The target is coenzyme PQQ synthesis protein D (PqqD) from Streptosporangiaceae.

Target sequence: MAWRLPAHVTFTKTDTGAVLLDNRRGRYWQTNDTAAIVLDRILRHESVESAVADLCVRYPDSAEQITADVQDMLTKLAAAKLVIA

Starting nanobody, numbered sequentially along the chain: DVQLVESGGGLVQPGGSLRLSCAASESISSVRYLAWYRQGPGEQRELVAVIHKSGVEAYADSVKGRFTISRDNAKNMVYLLMSNLRPEDTAVYYCNRLGRDPWGQGTQVTVSS

A model of the two together, with the target as the first chain:
Amino acid sequence: MAWRLPAHVTFTKTDTGAVLLDNRRGRYWQTNDTAAIVLDRILRHESVESAVADLCVRYPDSAEQITADVQDMLTKLAAAKLVIA
Amino acid sequence: DVQLVESGGGLVQPGGSLRLSCAASESISSVRYLAWYRQGPGEQRELVAVIHKSGVEAYADSVKGRFTISRDNAKNMVYLLMSNLRPEDTAVYYCNRLGRDPWGQGTQVTVSS
């Protein structure tokens, strides 16, 4: 699955995560650091599964929560037209 | 709830190999992530390997290059092939769905010279 940004959406890393800005509507989405890592990787054409698996190994106490949070984030971002699968 | 039963542990010399097995009570074909954990004496449980249903794998740095996780959805089995074993790999090994209850009883691996 190849994830990409629409042409009018900007992805910017911040100190606390990342921002996806819809430049047409002025709407934005803020993410935490874990979400920013996953987004950065998948926009570079790595798989969601690989990014998530790596994070689960790195943060084993949070592994189940990481899988749920990433799924929820991608669903919400796609519904908001901030990413395209 | 999917129940997971570990087997294949034993006593092995340093540098040896061992294959652990994990039998699932139900189909695992739709289970997205399956993992092996281990818990050494007096230690917290550590995630050592994870596999996605697509075949994507990830490993803790302590076992990378020596351990291989695999899954056989047709047989409802998960495996951990351990190579070049070291005394510090001594632990009870558990197969689990990323920390979800219930946990199996585990299988003891002991690496001693």

Every structure and binding outcome here comes from prediction, with nothing measured.

## Candidate 1: Y33T

Per the model, Y33T probably lowers affinity for the target by a wide margin. In the starting design, our current lead, Y33 sits in CDR1 and rests against the target's helical residues V52, A53 and T67. With threonine there, the model cannot place the nanobody reliably. We can infer that such a short side chain fails to cover the largely nonpolar patch that the ring spans.

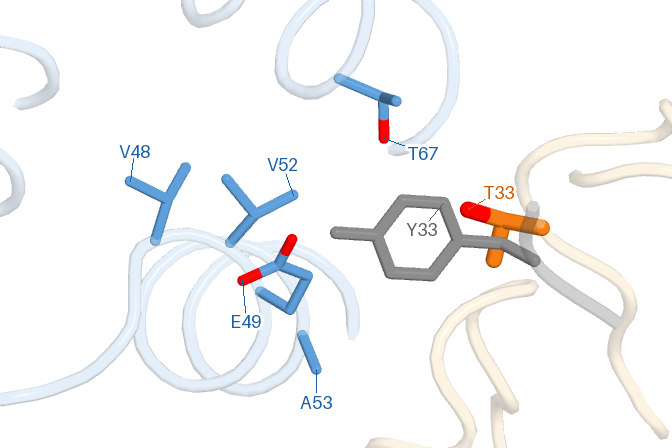
Y33T beside target V48, E49, V52, A53 and T67, with the old side chain gray, the new one orange and the target's residues blue. The close-ups each come from a single predicted structure, whose polar contacts are dashed; the description keeps to bonds found in a majority of the models.

## Candidate 2: Y33F/R100I

Y33F/R100I: a far worse binder, the prediction says. Phenylalanine keeps the ring at position 33 but drops its hydroxyl. Over in CDR3, isoleucine removes the charge that lets R100 form a salt bridge with the target's E64. No dependable complex emerges, and either mutation, or both, could be responsible.

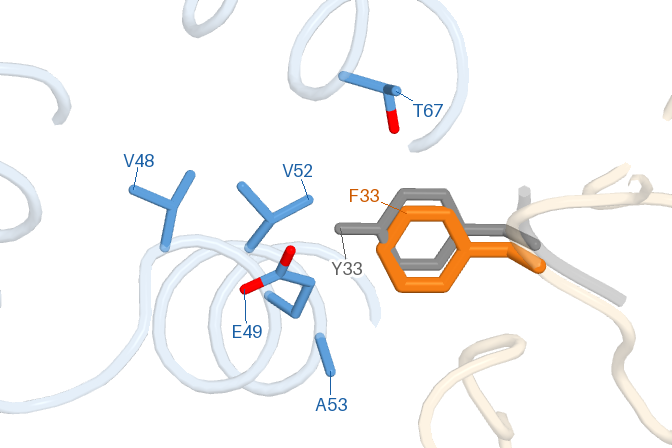
Y33F with target V48, E49, V52, A53 and T67.

## Candidate 3: V56P/R100L

For the V56P/R100L variant, the predicted strength of binding shrinks. The binder's V56, in CDR2, normally lies against target E49 and S50. Proline restricts the backbone there, while leucine at 100 cannot pair with the charge of target E64. The binding position becomes uncertain, and we cannot separate the two effects.

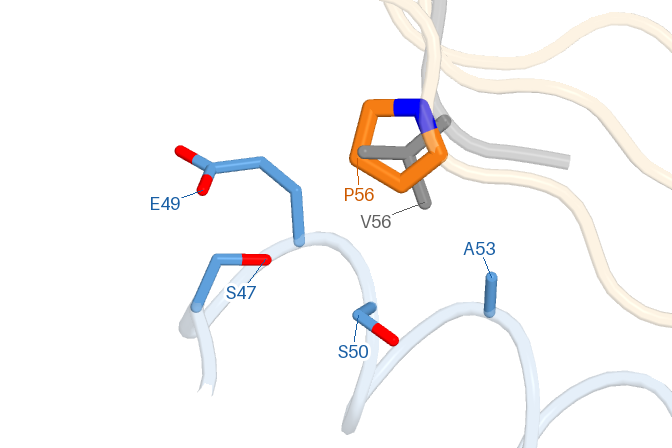
V56P with target S47, E49, S50 and A53.

## Candidate 4: Y33V/Y59F

If Y33V/Y59F is applied to the binder, binding is expected to fall steeply. The binder's Y59, in CDR2, only grazes target V57, and phenylalanine is a modest change. Valine at 33 gives up the whole ring, and the model finds no convincing way to dock the variant. The resemblance to Y33T makes position 33 our main suspect, though this pair cannot prove it.

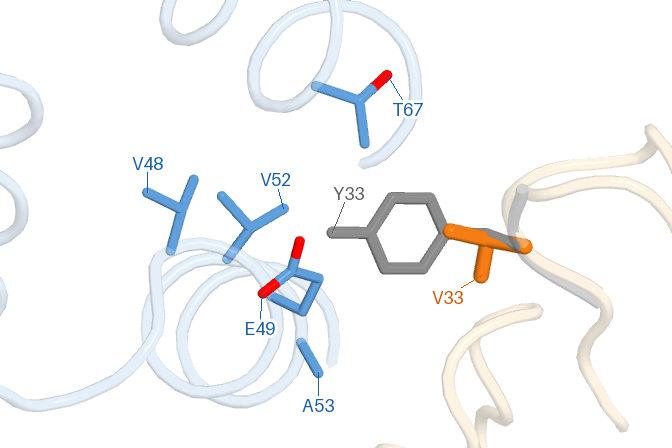
Y33V, laid onto the earlier design's pose, with target V48, E49, V52, A53 and T67.

## Candidate 5: A58S

Under the A58S variant, the modelled interaction with the target is essentially unaffected. The binder's A58, in CDR2, touches target A53. Serine keeps that contact and adds a hydrogen bond to target D54. Why no gain? Perhaps the bond only repays the cost of taking both polar groups away from water. We keep alanine.

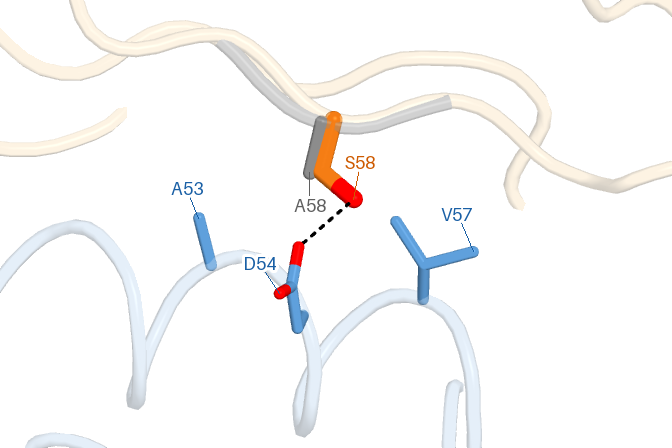
A58S with target A53, D54 and V57.

## Candidate 6: Y33H/V56W

The Y33H/V56W variant is predicted to be a much weaker binder than the current lead. Histidine offers target V52, A53 and T67 a smaller, more polar ring. Tryptophan brings considerable bulk to the spot where valine meets target E49 and S50. Poor coverage at one site and crowding at the other are both plausible, but we have no trustworthy complex to inspect.

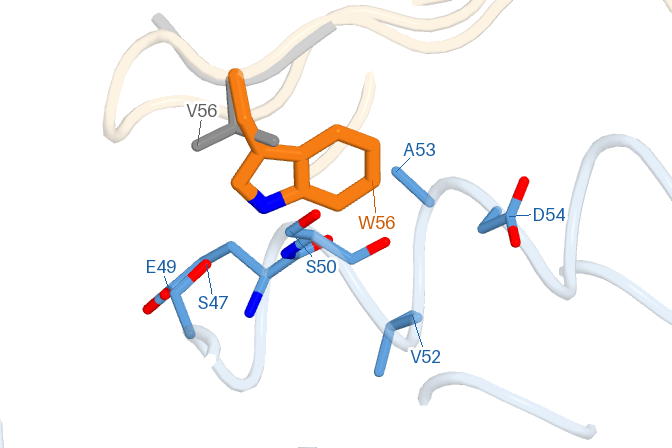
V56W, laid onto the earlier design's pose, with target S47, E49, S50, V52, A53 and D54.

## Candidate 7: Y33N/V56Q

Per the model, Y33N/V56Q probably cuts affinity sharply. Both mutations put polar amides where the binder had a ring or a hydrophobic branch against the target's helical surface. Glutamine might seem a natural partner for target E49 and S50, but the prediction settles on no clear arrangement. With position 33 changing too, we learn little about glutamine itself.

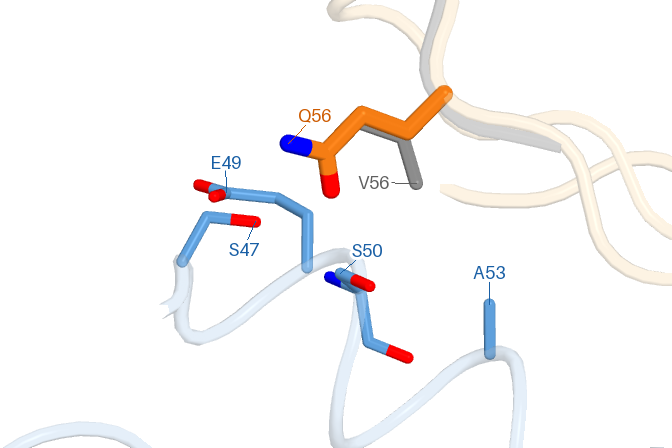
V56Q, laid onto the earlier design's pose, with target S47, E49, S50 and A53.

## Candidate 8: R100P

R100P: a worse binder in the prediction, and this time position 100 changes alone. Arginine both lies against target E64 and pairs with its charge. Proline has neither the reach nor the charge, and it also constrains the CDR3 backbone. Any of these could explain why the docking becomes unreliable.

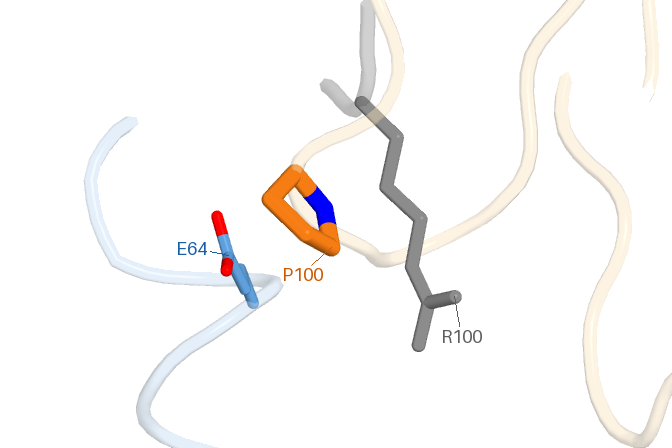
R100P with target E64.

## Candidate 9: H52T

For the H52T variant, the computed strength of binding drops. Threonine still touches target E49, as this CDR2 histidine does, but the surrounding contacts shift. The binder's Y33 trades target A53 for E49, its framework residue L47 picks up target C56, and its A58 picks up target V57. Meanwhile, binder V56 loses target E49 and binder L98, in CDR3, loses target A63. Histidine may therefore help set how the whole nanobody sits.

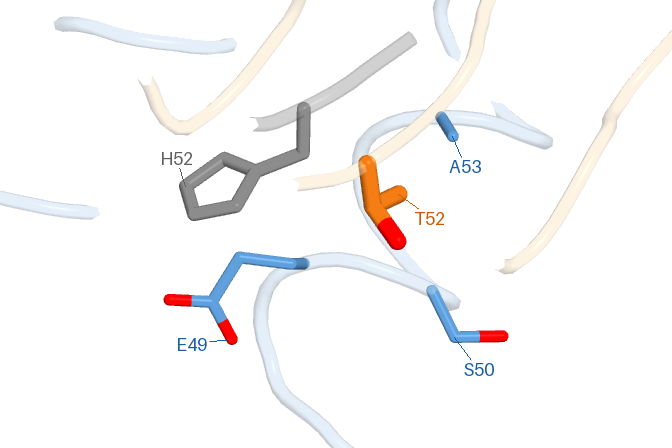
H52T with target E49, S50 and A53.

## Candidate 10: S54P/R100K

If S54P/R100K is applied to the binder, predicted binding stays about flat. In CDR2, S54 merely brushes target E49, and proline makes no lasting contact. Lysine at 100 still lies against target E64, although the salt bridge is gone. Elsewhere, binder Y33 gains target E49 and binder A58 gains target V57, while binder Y33 and V50 both let go of target A53.

So that particular salt bridge seems dispensable here, and a long, positive side chain may be enough. The starting design remains the current lead.

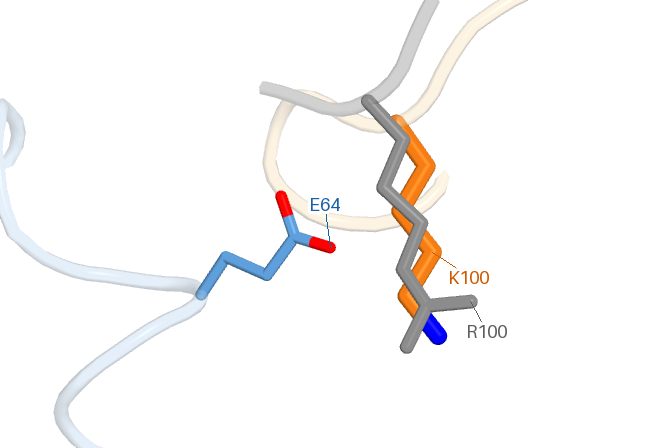
R100K with target E64.

## Candidate 11: Y33W

Under the Y33W variant, interaction with the target is predicted to be favored. Tryptophan keeps tyrosine's contacts with target V52, A53 and T67, and extends to E49. Further away, binder A58 now meets target V57, and binder L98 meets target E64.

Because this is a single mutation, we can credit it directly. The likely reason is that the broad indole ring covers more of the helical surface, reaching E49 without giving up A53. We carry W33 forward in the new current lead.

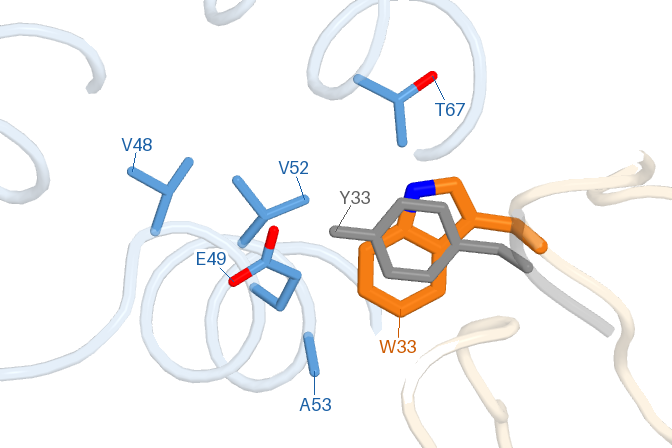
Y33W with target V48, E49, V52, A53 and T67.

## Candidate 12: W33Y/S54N

The W33Y/S54N variant is modelled as a weaker binder than the current lead. The restored tyrosine touches target V52 and T67 but misses E49 and A53, and binder A58 loses target V57. Asparagine at 54 stays as marginal to target E49 as serine is. That points toward the smaller ring as the cause, in line with the previous candidate, although asparagine may contribute.

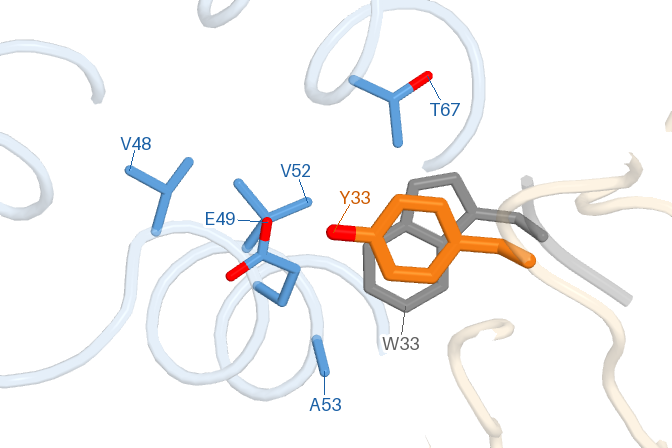
W33Y with target V48, E49, V52, A53 and T67.

## Candidate 13: H52P/Y59W

Per the model, H52P/Y59W probably lowers affinity a great deal. Proline removes the histidine that meets target E49 and may distort CDR2. Tryptophan enlarges a residue that has only a glancing contact with target V57. The complex is too uncertain to read. We have seen a predicted loss from replacing H52 alone, so proline is a reasonable suspect, but the blame may be shared.

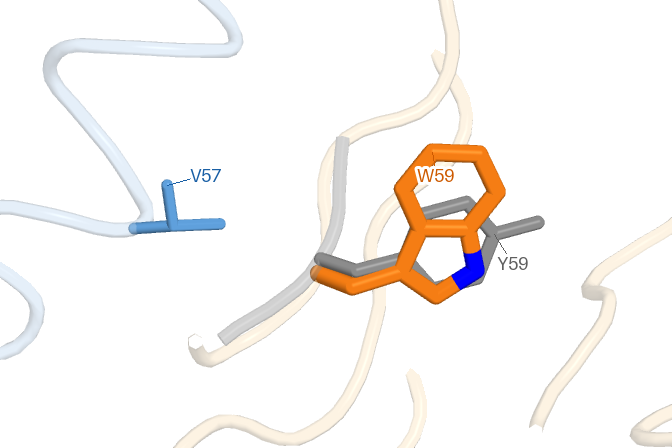
Y59W, laid onto the earlier design's pose, with target V57.

## Candidate 14: W33V/L98P

W33V/L98P: a far worse binder, as computed. Valine cannot match the indole's span from target E49 to T67. Proline replaces the leucine resting on target A63 and E64, and stiffens CDR3. Two contact regions are disturbed at once, which may be why the model cannot seat the nanobody with any assurance.

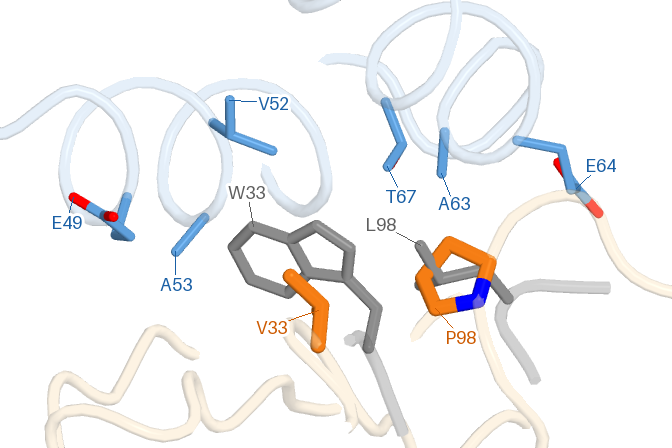
W33V and L98P with target E49, V52, A53, A63, E64 and T67.

## Candidate 15: V56L/Y59E

For the V56L/Y59E variant, the expected strength of binding shrinks drastically. Leucine is hydrophobic like valine, but it is longer and branches further out, so it may fit differently against target E49 and S50. Glutamate replaces the ring near target V57 with a negative charge. No reliable placement results, and this pair alone cannot tell us which change matters.

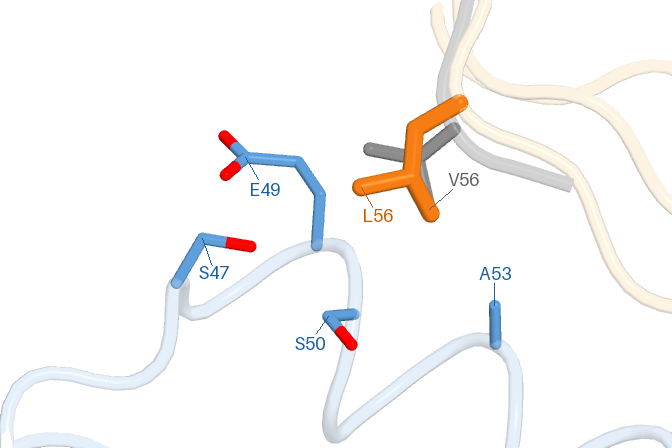
V56L with target S47, E49, S50 and A53.

## Candidate 16: K53V/Y59E

If K53V/Y59E is applied to the binder, predicted binding goes up. The binder's position 53, in CDR2, has no persistent target contact as either lysine or valine. Glutamate at 59 only skims target V57, just as tyrosine does. The visible gain lies elsewhere, with binder V50 reaching target C56.

These contacts do not really explain the improvement, and neither mutation can claim it alone. Still, glutamate is tolerated here, which casts suspicion on V56L in the previous candidate, unless K53V is compensating. We carry both mutations forward.

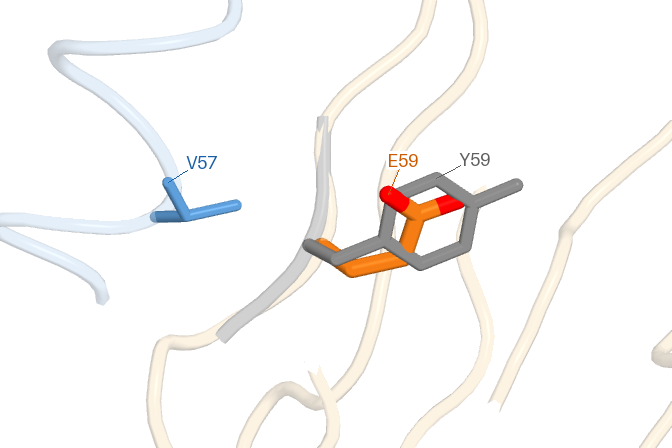
Y59E with target V57.

## The resulting design

The best design overall is Y33W/K53V/Y59E. It is predicted to bind far better than the starting nanobody, with moderate confidence in the modelled interface.

Final sequence: DVQLVESGGGLVQPGGSLRLSCAASESISSVRWLAWYRQGPGEQRELVAVIHVSGVEAEADSVKGRFTISRDNAKNMVYLLMSNLRPEDTAVYYCNRLGRDPWGQGTQVTVSS

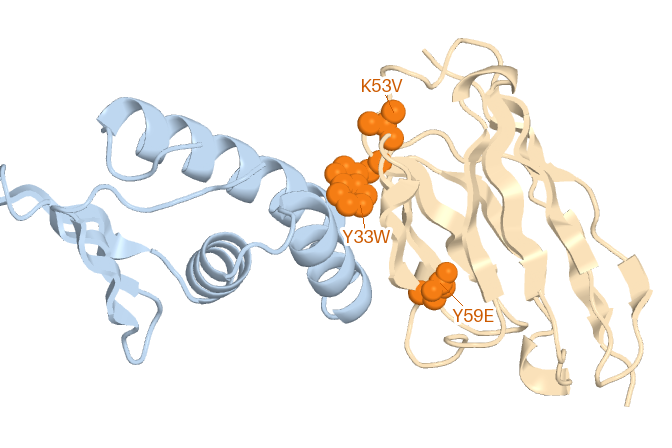
The whole final complex, with the target pale blue, the binder pale orange and the side chains that differ from the start as orange spheres.

## What this target wants

The predictions favor, most clearly, a large aromatic side chain at binder position 33. Tryptophan does best, spanning target E49, V52, A53 and T67. Every candidate with something smaller than tyrosine there fares far worse, though only threonine is tested alone.

Around it, the favored design uses compact nonpolar residues. Binder V50 meets target A53, C56 and V57, binder A58 meets A53 and V57, and binder L47 meets V57 and the loop residue P60. An extra hydrogen bond from position 58 brings no predicted benefit. Facing target E49, the predictions support keeping histidine at 52 and valine at 56, although every replacement of that valine comes with a second mutation.

In CDR3, they favor keeping L98 against target A63 and E64, with a long, positive side chain at 100 beside E64. In CDR1, binder R32 hydrogen-bonds to target Q71, but its importance is untested, as is that of binder L47 and V50. Binder positions 53, 54 and 59 have little direct contact and appear to offer more freedom, with V53 and E59 favored as a pair.

What the predictions warn against is shrinking the ring at 33, giving up the positive charge at 100, or putting proline at the contact positions 52, 56, 98 and 100.